# Designing a minibinder for a Sphingomonas Mor domain protein

Target, a Mor transcription activator domain-containing protein from Sphingomonas: MTRDTARSEQIEDVIHVIGSKNFMKLCEALGGTNVYVPKVISPNNVIRAAIGEKAAGLLSEYFSSTVLRLPKAHTRRQKVIELALSGQMTVAEAALACDYSERRVYQLLAAQKKDDNQLDLFA

Starting binder, 66 residues: DKLLKKIIKKMEKRAYKIIKENREDSDPDDEFIINFNVVFGGDNYDLRFEYRDGKLYLIHLSVSSQ

Folding the sequences together gives this model.
């Protein structure tokens, strides 16, 4: 199993347990990090700070003693890209939710595809 | 002071073990964030370690009585 496949399956499981809203909050606070989920979530834990006691408790219940590999940097730019690609809302709805114009979101999506191709072109 | 240093050292070892066990599956540039809560001698120790650039840093430490 590749790292990308295992990460995608972990992300799906986390979203199932805490919901997509809490997952987005977690990524806004801790994206681009590997976060250890302890059995006991203390009040000072960064996970609890990000998503609250109830959702942090669910993570500890289902994912204790594991490391969550959170996607890199959930800026407003990354948030709108993920919402637009989720299939859960339209580009227009994602743009409104994240304070972008619809045109700007299409520009960001186009830029995302270019960055992916750029990694392949430098041989 | 001696006790606190021993607890920190023990938890550093545990943090390195967690990192080692999970590094092969992680992006090599990604940071690790590891919170521990340890109860010892009637005191509650909260520690947060961050691993970045090949180094482990103790970012937060608090001690409270139970």

The binder's first strand and the loop before it run alongside a target strand, pairing backbones with target N34 and Y36. The binder's helix lies against target Y36, V67 and R69, while its sheet reaches target S42, N44, N45 and V46.

All structures and outcomes here are computed, and none has been tested experimentally. Each candidate makes changes to the current lead, the best binder so far, and is compared with it.

## Candidate 1

Would you expect D30->E/E31->Q to destabilise the complex?

Prediction: No, the complex is likely stabilised, and this becomes the lead. In the binder's loop, D30 only grazes the target, whereas E30 hydrogen-bonds to target N34 and forms a salt bridge with R69. Q31 keeps the backbone pairing with target N34. Binder E24 gains salt bridges to target R7 and R69, while binder S26 loses its hydrogen bonds. Better charge pairing may explain the gain, but neither change is tested alone.

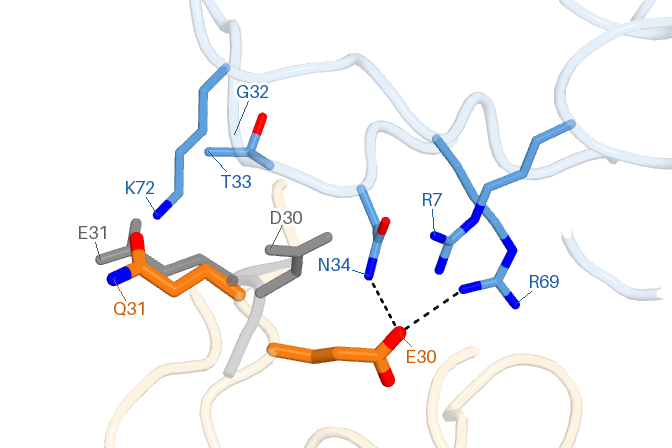
D30->E/E31->Q near target N34 and R69, with old side chains gray, new ones orange and target residues blue. Here and below, any dashes link polar atoms that lie close in one sampled model; only those that persist from model to model count as bonds in the text.

## Candidate 2

Does E24->D/D46->P give the target a stronger partner than the current lead?

Prediction: No, a weaker one. On the binder's helix, the shorter D24 trades salt bridges with target R7 and R69 for one with R3. On the second strand, proline cannot supply D46's hydrogen bond to target S42, and it generally suits strands poorly. Either loss could matter.

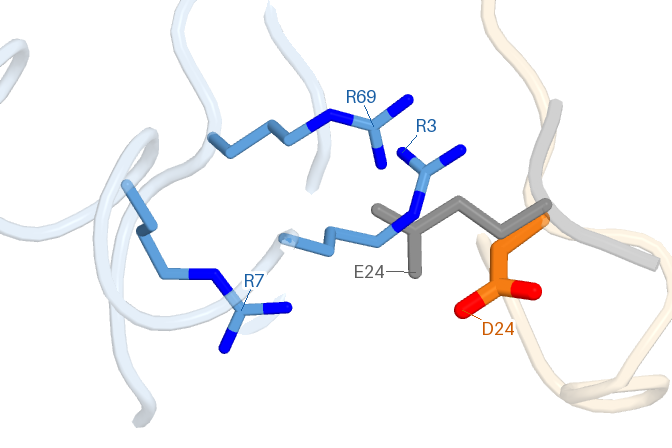
E24->D with target R3, R7 and R69.

## Candidate 3

Suppose I18->F/I33->T were introduced. What would happen to binding?

Prediction: It would probably weaken sharply, and no reliable docking emerges. In the lead, helix residue I18 rests on target Y36, and strand residue I33 touches target T33 while pairing with the N34 and Y36 backbone. A bulky ring might crowd the first contact, or polar threonine might unsettle the second.

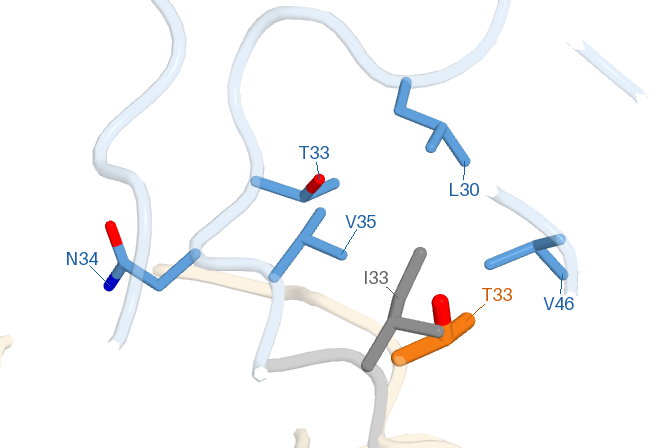
I33->T laid onto the lead's pose, with target T33, N34 and V35.

## Candidate 4

Does the D46->F variant bind more tightly than the current lead?

Prediction: No, much less tightly, with no dependable placement on the target. Binder D46 hydrogen-bonds to target S42 and sits against N44. Phenylalanine is large and cannot make that bond, so this polar patch seems to favor a small hydrogen-bond acceptor.

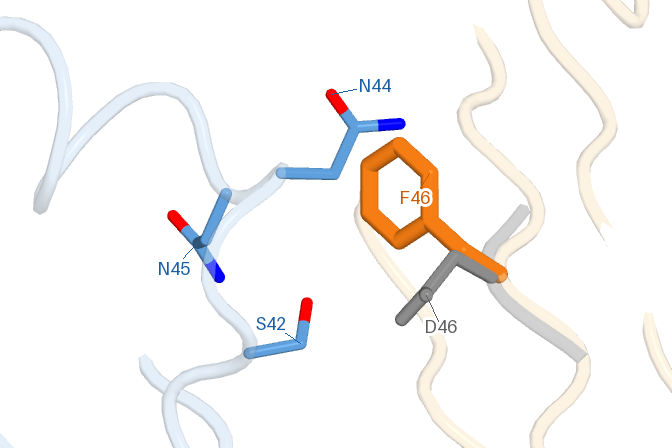
D46->F laid onto the lead's pose, with target S42, N44 and N45.

## Candidate 5

Is the effect of F32->M/H60->Y on affinity enhancing, neutral or detrimental?

Prediction: Strongly detrimental, leaving the binding mode uncertain. Binder F32 lies against target N34 and V67, while H60, on the third strand, only brushes target N44. Exchanging a flat ring for flexible methionine is the more obvious suspect, though tyrosine may contribute.

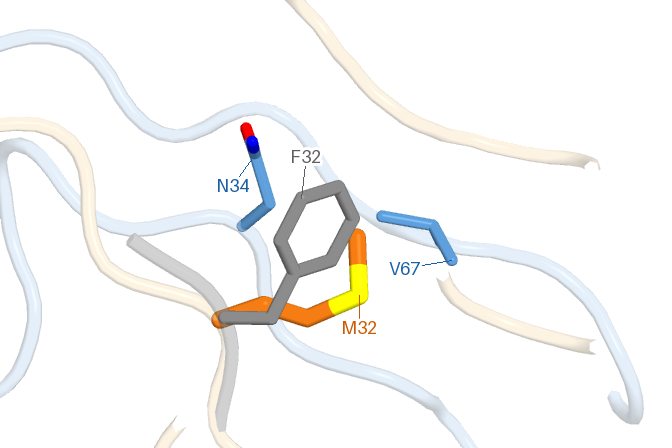
F32->M laid onto the lead's pose, with target N34 and V67.

## Candidate 6

Is the N37->F variant likely to gain or lose affinity?

Prediction: It is likely to gain affinity, and it takes over as lead. On the binder's first strand, N37 touches target S42, and F37 reaches V40 as well. A nonpolar side chain plausibly suits that valine better than an amide does.

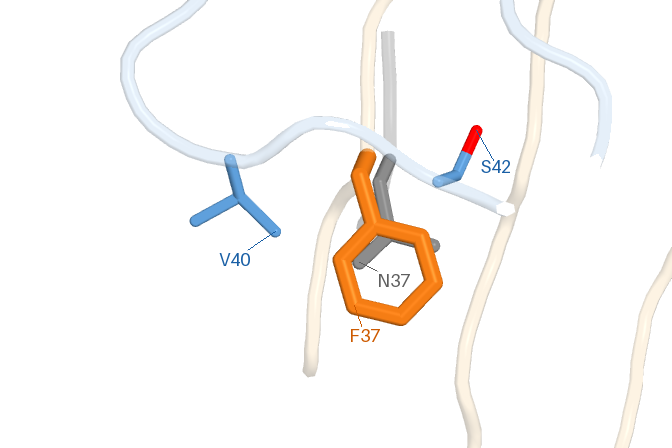
N37->F with target V40 and S42.

## Candidate 7

Would you expect E30->D/Q31->R to destabilise the complex?

Prediction: No, stability likely stays about the same, so the lead stands. Binder D30 keeps the bonds to target N34 and R69, suggesting that glutamate's extra length is unnecessary here. R31 preserves the backbone pairing and adds contact with target T33, while other contacts come and go without net benefit.

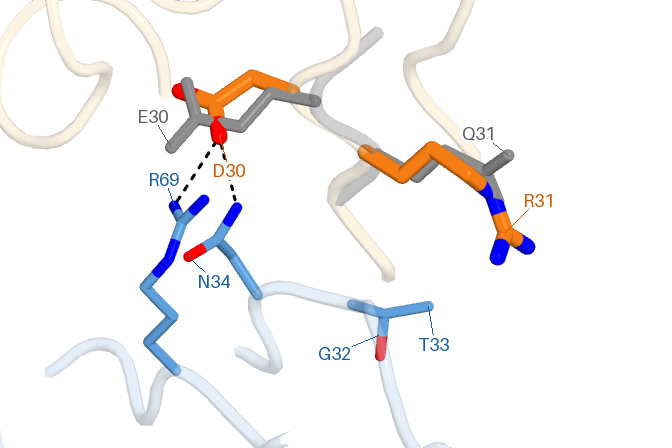
E30->D/Q31->R with target T33, N34 and R69.

## Candidate 8

Could you check whether R48->N/S62->A gives the target a stronger partner?

Prediction: No, a roughly equivalent one, and it is not kept. On the binder's second strand, R48 rests on target V46, whereas N48 hydrogen-bonds to the target's N44 backbone. One contact may compensate for the other. Binder position 62 hardly meets the target as either serine or alanine.

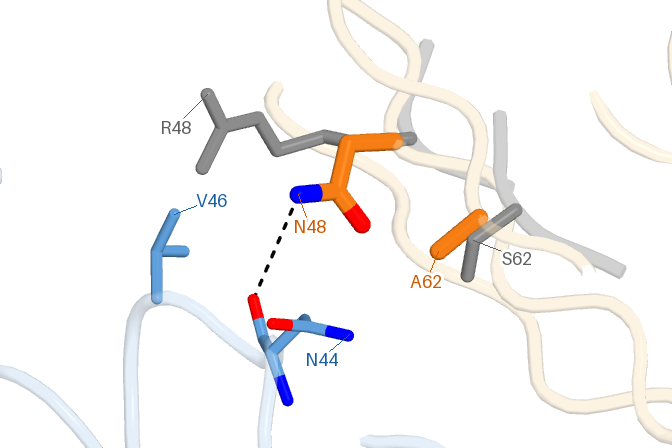
R48->N/S62->A with target N44 and V46.

## Candidate 9

Suppose the binder carried E30->S/I33->F. What would happen to binding?

Prediction: It would probably weaken greatly, with no trustworthy bound arrangement. Serine lacks the charge that pairs binder E30 with target R69. Binder I33 fits against target T33 and V46, where a ring might push the paired strands apart. The two effects cannot be separated.

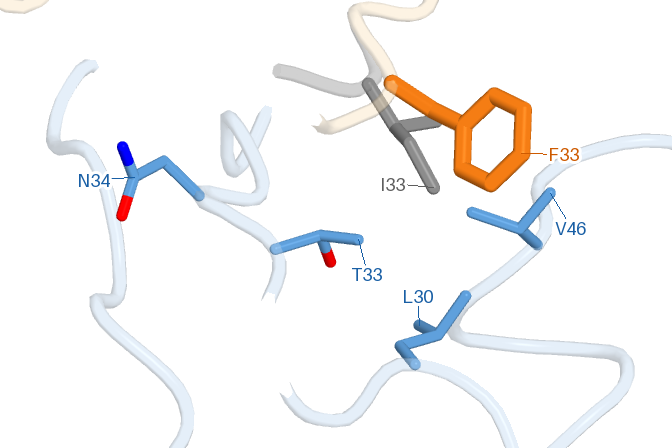
I33->F laid onto the lead's pose, with target L30, T33 and V46.

## Candidate 10

Does the R48->E variant bind more tightly than the current lead?

Prediction: No, less tightly. Binder E48 only skims target N44 and V46, and binder I33 also loses contact with V46. Glutamate apparently supplies neither arginine's packing nor the hydrogen bond that asparagine offers.

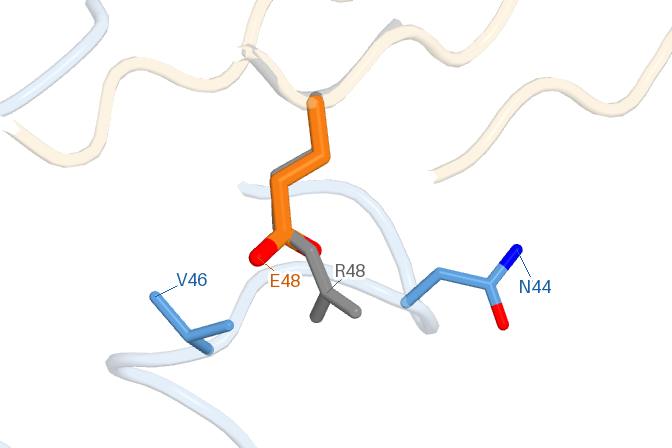
R48->E with target N44 and V46.

## Candidate 11

How would you classify the effect of D25->F/N35->Q on affinity?

Prediction: Enhancing, and both changes enter the lead. On the binder's helix, D25 has no consistent contact by now, while F25 hydrogen-bonds to target R69 through its own backbone. On the first strand, Q35 keeps asparagine's contact with target N45 and adds hydrogen bonds to the N44 and V46 backbone. Its extra reach may help offset the lost salt bridge from binder E30 to target R69, though the credit cannot be divided.

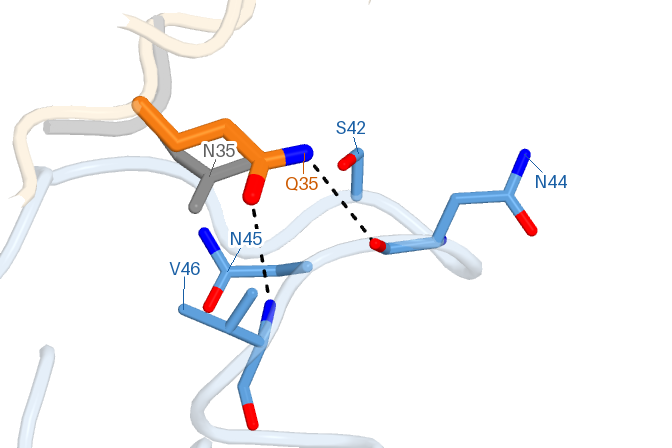
N35->Q with target N44, N45 and V46.

## Candidate 12

Is the E30->D/F37->A variant likely to gain or lose affinity?

Prediction: Likely neither, and the lead is retained. Either acid at binder position 30 touches target G32, and A37 still meets target V40 and S42. This suggests that nonpolar character matters more than ring size at position 37.

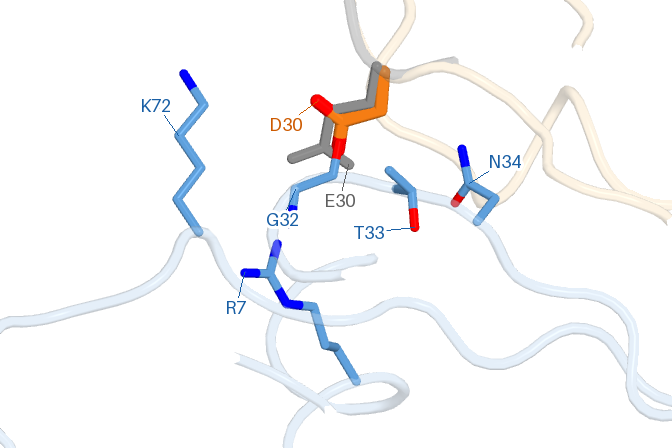
E30->D with target G32, N34 and K72.

## Candidate 13

Would you expect F25->W to destabilise the complex?

Prediction: No, stability probably holds, and F25 stays. Tryptophan keeps the backbone hydrogen bond to target R69 and adds contact with R3 and A6 on the target's helix. The contacts do not explain why this brings no gain.

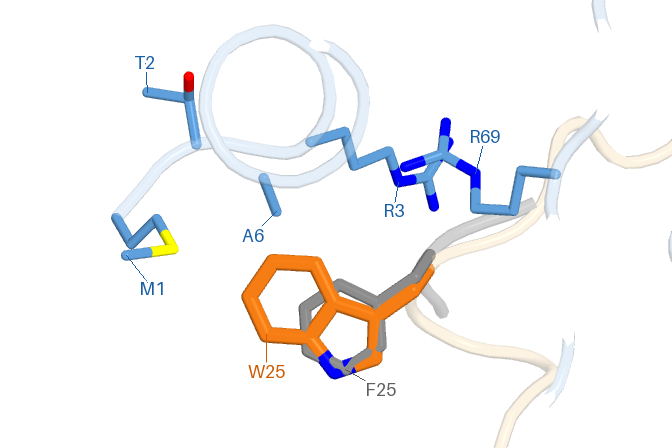
F25->W with target R3, A6 and R69.

## Candidate 14

Does D27->F/F32->R offer the target a stronger partner than the current lead?

Prediction: No, a far weaker one that cannot be placed with confidence. Replacing loop residue D27 removes a salt bridge to target R3, and R32 puts a charge where the binder's ring covers target N34 and V67. Both replacements of F32 accompany a collapse, which suggests the ring matters, but neither comes alone.

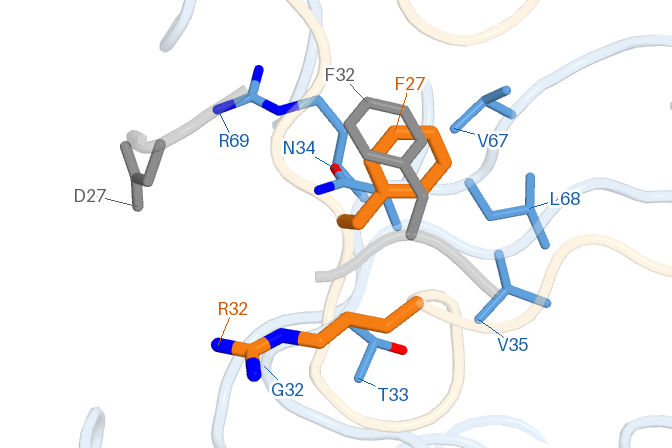
D27->F/F32->R laid onto the lead's pose, with target N34, V67 and R69.

## Candidate 15

What would happen to binding if E30->F/I33->V were introduced?

Prediction: It would probably weaken. Binder F30 extends its contacts from target G32 to T33, N34 and K72, and V33 keeps the strand pairing while adding target V35. Binder E24 loses a backbone hydrogen bond to target R3. The contacts give no clear cause, although losing an acid near target K72 or trimming the isoleucine could be costly.

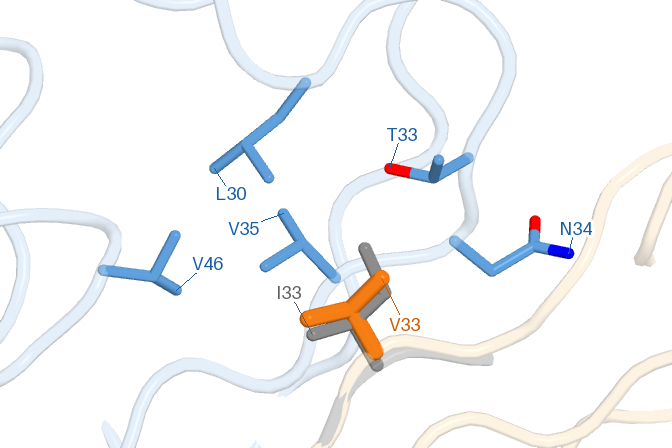
I33->V with target T33, N34 and V35.

## Candidate 16

Does the S26->A/I59->V variant bind more tightly than the current lead?

Prediction: Yes, more tightly, and it becomes the lead. Binder position 26 gives up a backbone hydrogen bond to target R3 and settles against N34, while binder F25 gains contact with target A6, R7 and Q10. Alanine may let the loop shift and seat that ring. Position 59, on the binder's third strand, has no lasting target contact either way, but could act through the fold.

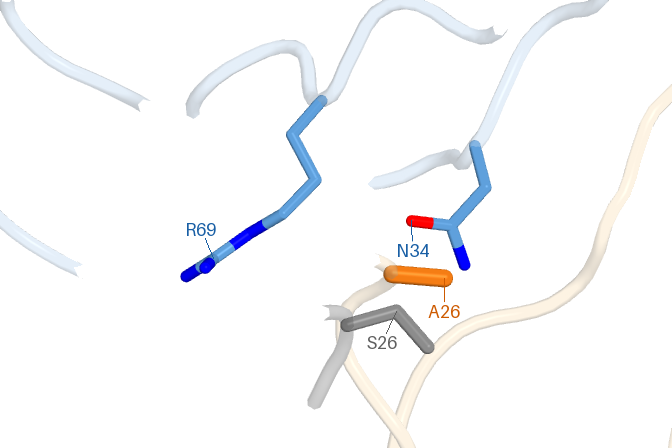
S26->A with target N34 and R69.

## What this target wants

Candidate 16 is the best overall, with a confidently modelled interface and predicted binding far better than the starting design's. It carries D25->F/S26->A/D30->E/E31->Q/N35->Q/N37->F/I59->V.

Final binder: DKLLKKIIKKMEKRAYKIIKENREFADPDEQFIIQFFVVFGGDNYDLRFEYRDGKLYLVHLSVSSQ

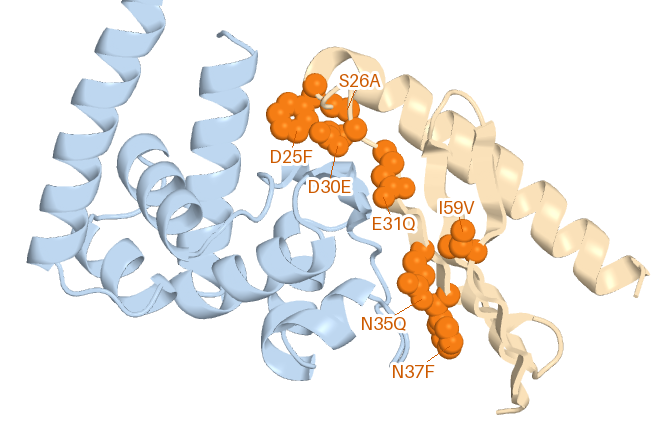
The final complex, with the target pale blue, the binder pale orange and side chains that differ from the start as orange spheres.

The predictions favor backbone pairing from binder positions 31 and 33 to target N34 and Y36, supported by nonpolar side chains: F32 on target V67, I33 on T33, and I18 and I34 on Y36. Replacements at 18, 32 and 33 all fare worse, though always alongside another change.

Toward the target's loop, they favor a small polar D46 for target S42, a nonpolar residue at 37 for target V40, Q35 reaching the target backbone, and arginine or asparagine at 48. Toward the target's R3–Q10 helix and nearby basic residues, they favor an aromatic at 25 with alanine beside it, and keeping the acids at 24, 27 and 30.

The clearest changes to avoid, each tested alone, are phenylalanine at binder position 46 and glutamate at 48. Extra contacts by themselves do not ensure better predicted binding.